The surface this nanobody covers is a patchwork of loops and short stretches of helix on a Staphylococcus helix-turn-helix (HTH) domain protein that binds the mecA promoter region.

Target sequence: MDRQSFTDLIQTKFKMVRIEAGYTQDTMAQTIGLSKKTLVQIEKERVLPNWTTCISICALFRDSEVLNSTFGCDPLEIVSNNFKKSLCISKPCTNK

Starting nanobody: QVQLQESGGGLVQAGGSLRLSCAASGSISSFLSMDWDRQAPGKQRELVATILRSGTIDYADSVKGRFTISRDNAKNTVYLQMNSLKPEDTAVYYCNALEAVDDHANRRYWGQGTQVTVSS

Computed backbone of the complex, before any changes:
């Protein structure tokens, strides 16, 4: 999975992650460290969350069933295995 | 509101070469990345090559060793040199660029695409 595909998936699932958590847009924005304006634009799919925002979402919502189902594994394992530079071969997900 | 225009597509025999160009209407030196993607009929769009602002380059496995991405910041142009072309390289090739909107979000711009057809 490349960075563009990963970012697109996070954008697409972002609203459902918020609804799953029971958060308002204001609470979600505060939790991630976004302005509400930026959060609304991400949910409308008008802008992409940048790389550090995607990582923050994976870290904060690591236990999200939406994200775990989307990636087929732990969101942080996807990040570590696919996007952290290594001389070794990528490791598969440890669960699912 | 950046505009991207691809050129250099066409019909070529297998084993041949083409060079694609992507001209931007503004400075490309500030983009986070510029990419080439392709979409063959009946298939999903796939990433072919990327160049980051830092100069870091990555390729899809299917084109590695045959394709070379490069850029000329003075001409606001990104290139894709395609060598040893195969019929499976036949697709519409799209240029795209990633621009930061703020500290947390980006916008992606797409060109119109240029057709590459590789005959056997």
């Amino acid at each position: 999975m490349d960075r563009q595909s990963f970012t697109d998936l996070i954008q697409t699932k972002f609203k459902m992650v918020r609804i799953e958590a029971g958060y308002t847009q204001d609470t979600m924005a505060q939790t991630i460290g976004l302005s509400k304006k930026t959060l609304v634009q991400i949910e409308k799919e008008r802008v992409l969350p940048n790389w550090t925002t995607c990582i923050s979402i994976c870290a904060l919502f690591r236990d999200s069933e939406v994200l775990n189902s989307t990636f087929g594994c732990d969101p942080l394992e996807i990040v570590s295995n696919n996007f952290k530079k290594s001389l070794c071969i990528s490791k598969p997900c440890t669960n699912k | 509101q950046v505009q991207l225009q691809e050129s250099g597509g066409g019909l070529v025999q297998a084993g041949g070469s083409l060079r694609l160009s992507c001209a931007a209407s503004g400075s490309i030196s500030s983009f986070l990345s510029m990419d080439w993607d392709r979409q063959a009929p009946g298939k999903q769009r796939e990433l072919v090559a990327t160049i980051l602002r830092s100069g870091t380059i990555d390729y899809a496995d299917s084109v590695k060793g045959r394709f070379t991405i490069s850029r000329d910041n003075a001409k606001n142009t990104v290139y894709l040199q395609m060598n040893s072309l195969k019929p499976e390289d036949t697709a519409v090739y799209y240029c795209n660029a990633l621009e930061a909107v703020d500290d947390h979000a980006n916008r992606r711009y797409w060109g119109q695409g240029t057709q590459v057809t590789v005959s056997s």

Every structure and binding outcome here is computed, not measured. Numbering runs sequentially along each chain, without an antibody scheme. All swaps are in the binder, and each mutant is built from and compared with the baseline, the best design so far.

In CDR3, Arg108 packs against target Gln4. True or false: p.Arg108Thr changes predicted binding very little.

Prediction: False; binding deteriorates. The mutant has no reliable pose. Threonine may be too short to reach Gln4.

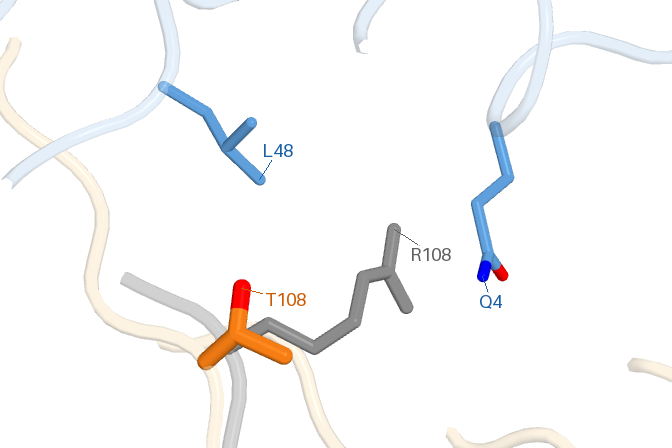
p.Arg108Thr overlaid on the earlier pose near target Gln4 and Leu48, with the old side chain gray, the new one orange and target residues blue. In every panel, a dashed line is a polar contact in that particular model; only those that persist from model to model count as bonds in the text.

Asn106 in CDR3 forms a backbone-to-backbone hydrogen bond with target Leu48 and rests on target Asn50. Does p.Asn106Phe improve, impair or maintain modeled binding?

Prediction: Likely impairs. No dependable pose emerges, perhaps because an aromatic ring suits this polar spot poorly.

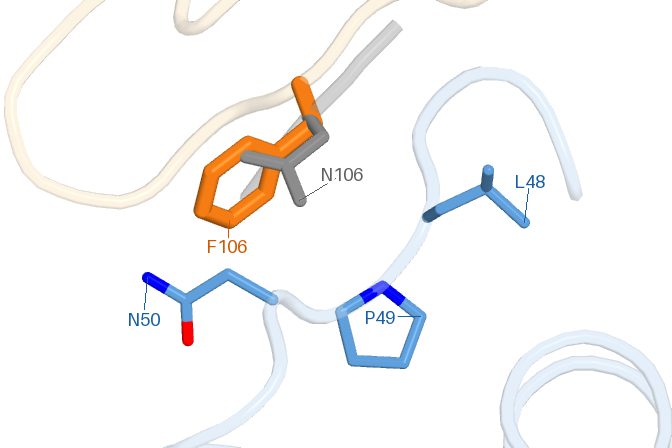
p.Asn106Phe overlaid on the earlier pose near target Leu48, Pro49 and Asn50.

Ala100 in CDR3 has no steady target contact. Is predicted binding stronger or weaker with p.Ala100Glu?

Prediction: Stronger. Glutamate makes no lasting contact either, so the contacts do not explain the gain. Glu100 enters the baseline.

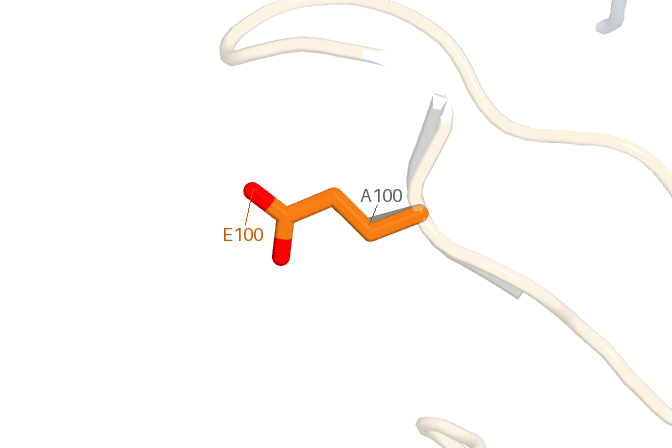
p.Ala100Glu, with no target residue close enough to draw.

Asp103 in CDR3 hydrogen-bonds through its backbone to target Asn50, while Arg108 lies against target Gln4. Would p.Asp103Glu with p.Arg108Tyr hurt the modeled grip?

Prediction: Yes, it would weaken binding greatly. The binder's placement becomes uncertain. One swap lengthens an acid and the other removes a positive charge, and this mutant cannot separate their effects.

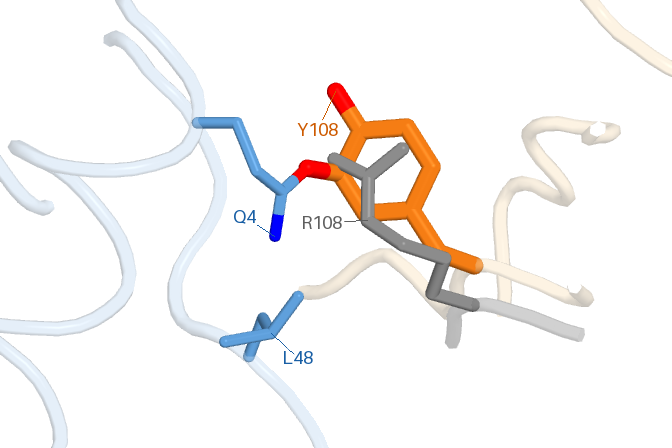
p.Arg108Tyr near target Gln4 and Leu48.

Ala105 in CDR3 sits against target Val47. True or false: p.Ala105Leu leaves predicted binding nearly unchanged.

Prediction: False; binding deteriorates sharply, with no trustworthy pose. Leucine would suit a valine neighbor chemically, but probably needs more room than the site offers.

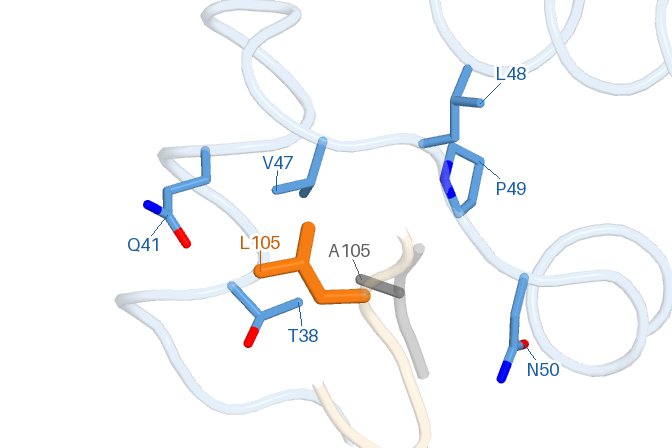
p.Ala105Leu overlaid on the earlier pose near target Thr38, Val47 and Asn50.

In CDR3, Asp102 hydrogen-bonds to target Thr38. His104 packs on target Leu34, and its backbone bonds to target Asn50 and Thr53. Estimate the effect of p.Asp102Gly with p.His104Tyr.

Prediction: Likely impairs binding severely. The mutant finds no convincing pose. Glycine removes a hydrogen-bonding side chain and tyrosine adds bulk, so either could be responsible.

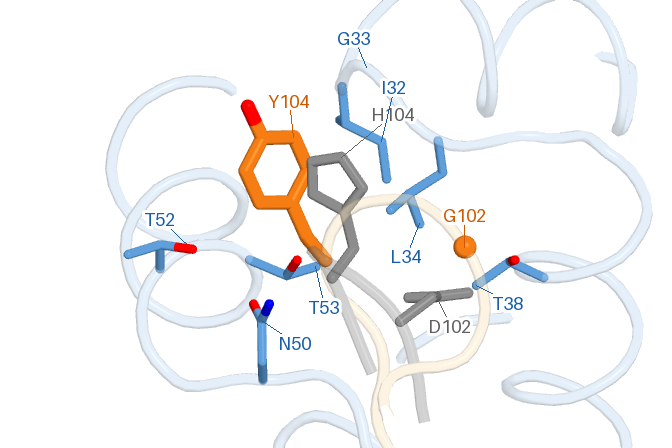
p.Asp102Gly and p.His104Tyr near target Leu34, Thr38, Asn50 and Thr53.

Asp103 meets target Asn50 through its backbone. Pick the word for the predicted binding of p.Asp103Phe: stronger or weaker?

Prediction: Weaker, by a wide margin, and the pose is unreliable. Although the original bond needs no side chain, a hydrophobic ring here may disturb the loop's shape or its exposure to water.

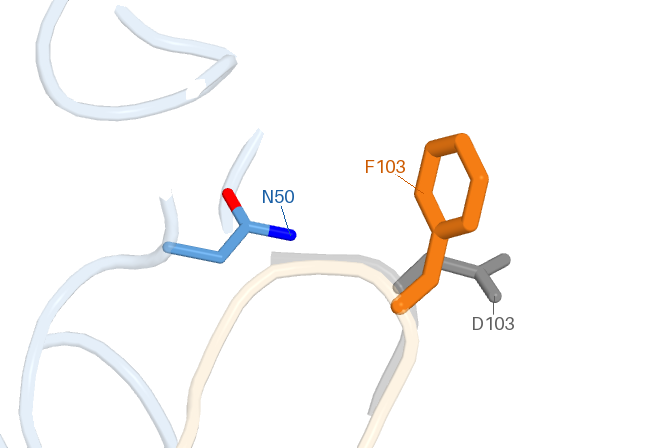
p.Asp103Phe beside target Asn50.

Asp102 supplies a hydrogen bond to Thr38 on a target helix. Would p.Asp102Gln loosen the modeled hold?

Prediction: Yes, drastically, leaving no credible pose. Glutamine can form hydrogen bonds, but it is neutral and longer, and its extra reach may misplace the polar tip.

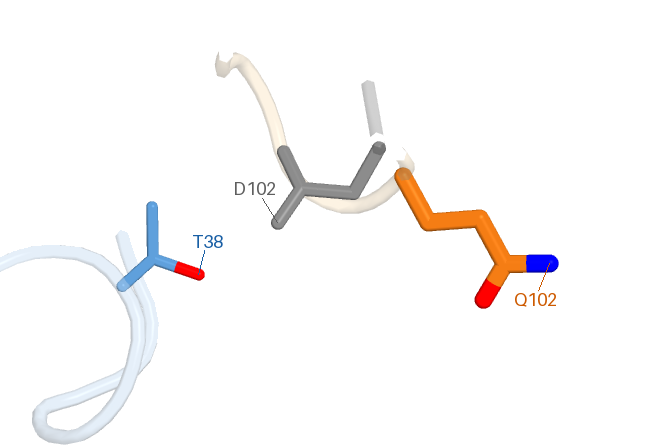
p.Asp102Gln beside target Thr38.

Glu100 has no steady partner, and Asp102 bonds to target Thr38. True or false: p.Glu100Ser with p.Asp102Asn changes predicted binding very little.

Prediction: True. Asn102 keeps the Thr38 bond and Ser100 stays clear of the target, while binder Leu47 loses its packing on target Asp2. Asparagine matches aspartate in size, suggesting that length matters more than charge at 102, though the second swap clouds the comparison. The baseline stands.

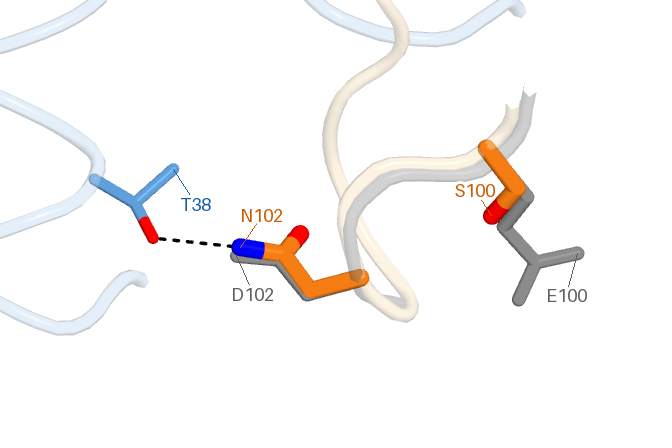
p.Glu100Ser and p.Asp102Asn, shown with target Thr38.

Val101 in CDR3 packs against target Val47, and Asp102 bonds to target Thr38. Estimate how p.Val101Trp with p.Asp102Gln affects binding.

Prediction: Likely impairs. Trp101 spreads over target Thr38, Gln41 and Val47, but Gln102 only grazes target Lys37 and Thr38. Binder Asp103 trades its Asn50 bond for bonds to target Ser35 and Thr38. The loss is smaller than with Gln102 alone, so tryptophan's broad surface may partly compensate.

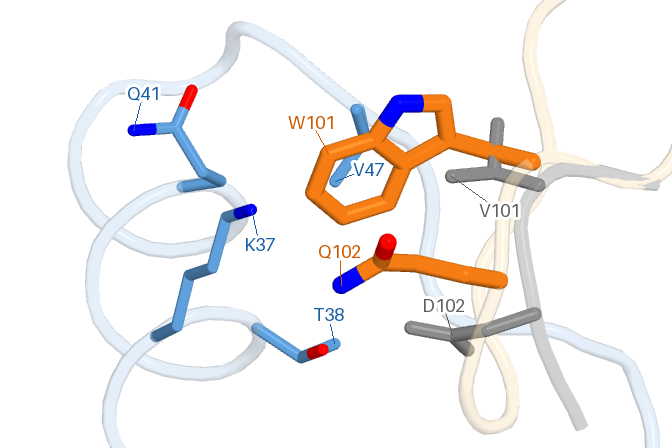
p.Val101Trp and p.Asp102Gln near target Lys37, Thr38, Gln41 and Val47.

The short acid Asp102 reaches target Thr38. Is modeled binding stronger or weaker with p.Asp102Arg?

Prediction: Weaker, and greatly so. No settled pose results. Arginine is probably too long, and its positive charge may also clash with nearby target Lys37.

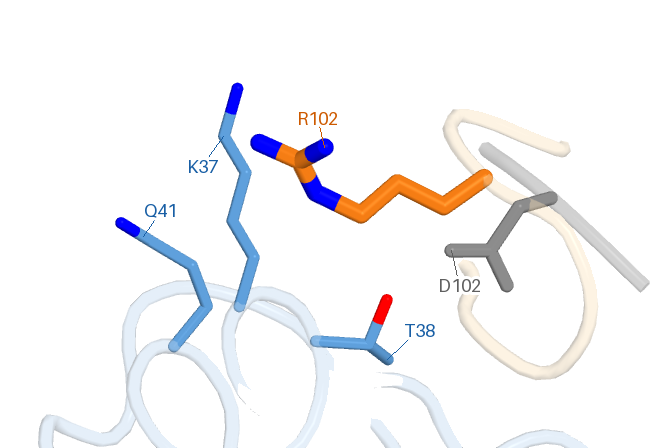
p.Asp102Arg near target Lys37, Thr38 and Gln41.

Leu52 in CDR2 makes no steady contact, and the Asp103 backbone bonds to target Asn50. Would p.Leu52Gly with p.Asp103Glu hurt the predicted grip?

Prediction: No, it would improve it, and both swaps join the baseline. Gly52 stays off the target and Glu103 keeps the backbone bond, so the contacts neither explain the gain nor credit either swap. Since Glu103 is tolerated here, Tyr108 becomes the likelier culprit in their earlier pairing.

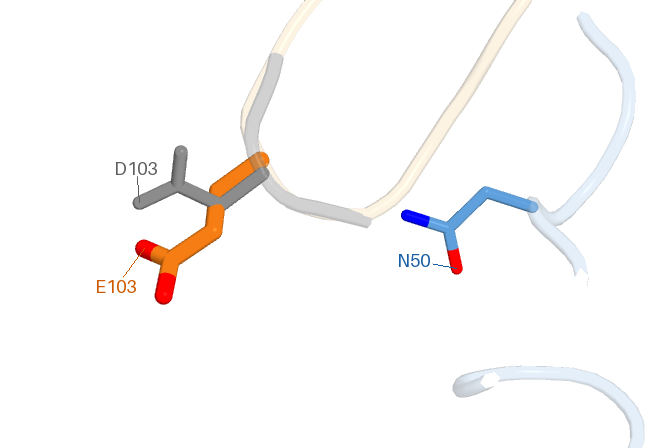
p.Asp103Glu beside target Asn50.

Ala105 offers only a methyl group to target Val47. True or false: p.Ala105Met makes little difference to predicted binding.

Prediction: False; binding deteriorates. Met105 packs against target Leu34, Thr38, Ile42, Val47 and Pro49, but its neighbors pay. Val101 leaves target Val47, Asp102 loses target Thr38, and His104 loses a bond to the backbone of target Gly33 while gaining one to Asn50. Flexible methionine seems to fit only by displacing the loop.

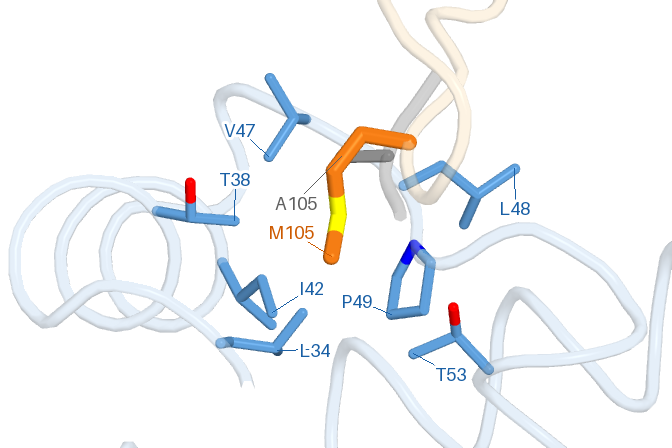
p.Ala105Met among target Leu34, Thr38, Ile42, Val47 and Pro49.

Asn106 engages target Leu48 and Asn50, and Arg108 touches target Gln4. Estimate whether p.Asn106Gly with p.Arg108Thr improves, impairs or maintains binding.

Prediction: Likely impairs, heavily, with no firm pose. Thr108 was already unfavorable alone in the starting design, and glycine may add to the cost by removing packing and loosening the backbone.

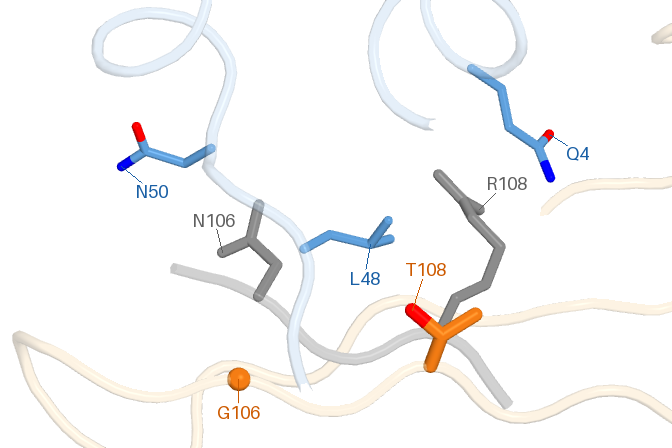
p.Asn106Gly and p.Arg108Thr overlaid on the earlier pose near target Gln4, Leu48 and Asn50.

Ser33 in CDR1 has no lasting target contact. Pick the word for the predicted binding of p.Ser33Glu: stronger or weaker?

Prediction: Stronger, by a large margin, and Glu33 enters the baseline. It makes no steady contact itself, but binder Asp35 and Asp37 gain hydrogen bonds to target Gln4, and binder Leu47 now packs on target Cys88. The effect looks indirect, perhaps a reseating of this face of the nanobody.

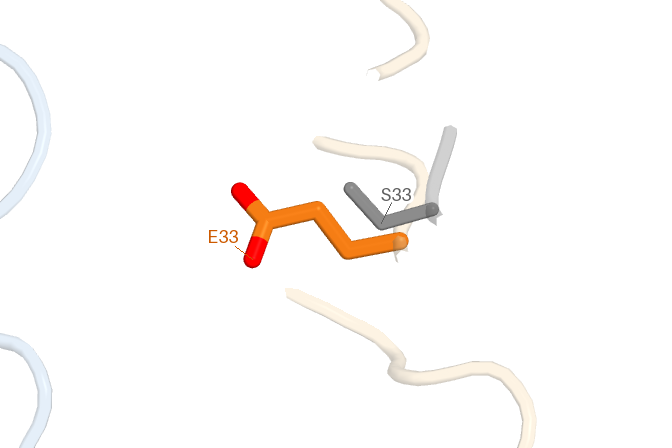
p.Ser33Glu, with no target residue close enough to draw.

His104 rests on target Leu34, with backbone bonds to target Asn50 and Thr53. Would p.His104Gln hurt the modeled grip?

Prediction: Yes, it would weaken binding. Gln104 keeps those contacts and adds bonds to the backbone of target Gly33 and Ser35, so the contacts leave the loss unexplained. Histidine's compact ring may simply fit better.

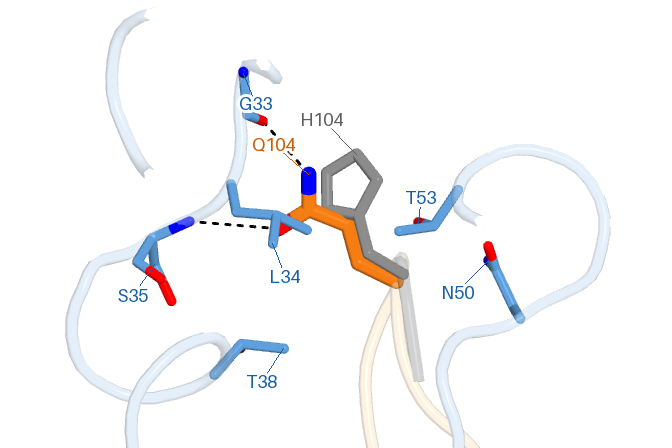
p.His104Gln near target Gly33, Leu34, Ser35, Asn50 and Thr53.

Asp58 in CDR2 hydrogen-bonds to target Ser86 and the backbone of target Leu87, and also packs on Leu87. True or false: p.Asp58Glu barely alters predicted binding.

Prediction: False; binding deteriorates. Glu58 gives up those contacts for a salt bridge with target Arg3, and binder Leu47 loses target Cys88. The longer acid apparently overshoots a loop that aspartate fits.

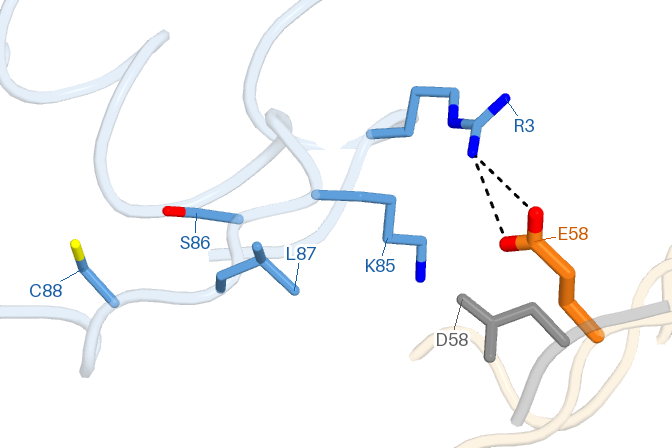
p.Asp58Glu near target Arg3, Ser86, Leu87 and Cys88.

Thr50 in CDR2 packs on target Leu87, and Ala105 on target Val47. Estimate the effect of p.Thr50Ala with p.Ala105Ser.

Prediction: Likely impairs binding greatly. Ser105 still touches Val47, but Ala50 loses Leu87, Asp58 loses its bonds to target Ser86 and Leu87, and binder Leu47 leaves target Cys88. Binder Arg45 gains a salt bridge to target Asp2 and a bond to Ser5, and binder Trp110 meets target Gln4. The binder seems to tilt away from the Leu87 loop, though neither swap is tested alone.

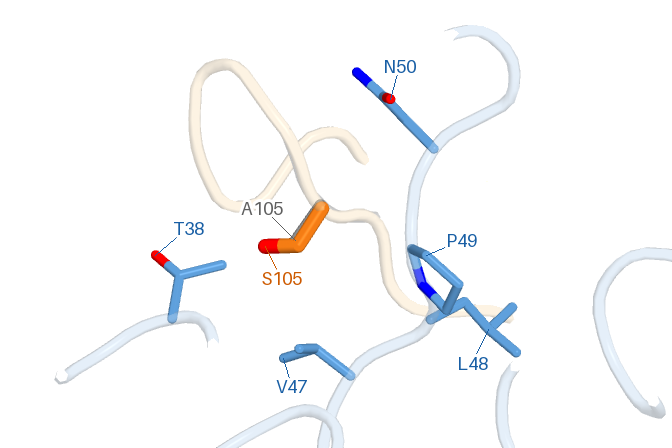
p.Ala105Ser near target Thr38, Val47 and Asn50.

Tyr59 in CDR2 just brushes target Cys88, and Asn106 engages target Leu48 and Asn50. Is predicted binding stronger or weaker with p.Tyr59Asn plus p.Asn106Gln?

Prediction: Much weaker. Gln106 keeps the original contacts, adds packing on target Leu48 and Pro49, and bonds to the Pro49 backbone. Asn59 has no steady contact, and Asp58 loses target Ser86. Tyrosine may help support CDR2, but either swap could cause the loss.

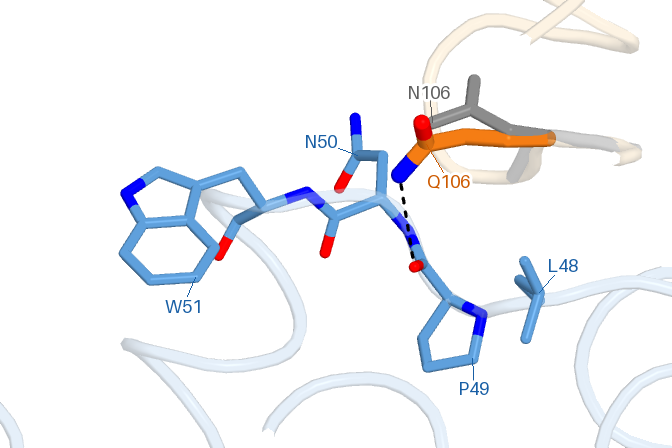
p.Asn106Gln near target Leu48, Pro49, Asn50 and Trp51.

The best design overall carries p.Ser33Glu, p.Leu52Gly, p.Ala100Glu and p.Asp103Glu. Its modeled interface is confident, and it is predicted to bind far better than the starting nanobody.

Final nanobody: QVQLQESGGGLVQAGGSLRLSCAASGSISSFLEMDWDRQAPGKQRELVATIGRSGTIDYADSVKGRFTISRDNAKNTVYLQMNSLKPEDTAVYYCNALEEVDEHANRRYWGQGTQVTVSS

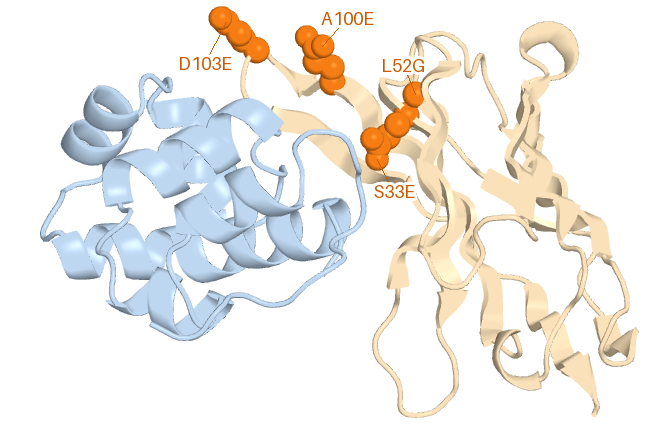
The final complex, with the target pale blue, the binder pale orange and side chains that differ from the start as orange spheres.

The predictions favor a binder whose CDR3 follows the target loop from Val47 to Asn50, held by backbone hydrogen bonds from positions 103, 104 and 106. They favor Val101 and a small Ala105 against target Val47, a short aspartate or possibly asparagine at 102 for target Thr38, an acid at 103, histidine at 104 against target Leu34, and asparagine at 106.

Beyond that loop, the models favor Arg108 packing on target Gln4, with binder Asp35, Asp37 and Asn96 hydrogen-bonding to it. Binder Leu47 provides nonpolar packing on target Asp2, Gln4 and Cys88, while Thr50 and the short acid Asp58 hold the target's Ser86–Leu87 stretch. Glutamates at 33 and 100 appear to help without steady contacts of their own.

The predictions argue against longer side chains at 58 and 102, bulk at 105, phenylalanine at 103 or 106, and shortening Arg108. Added contacts do not guarantee a predicted gain on this target, especially when they displace those already in place.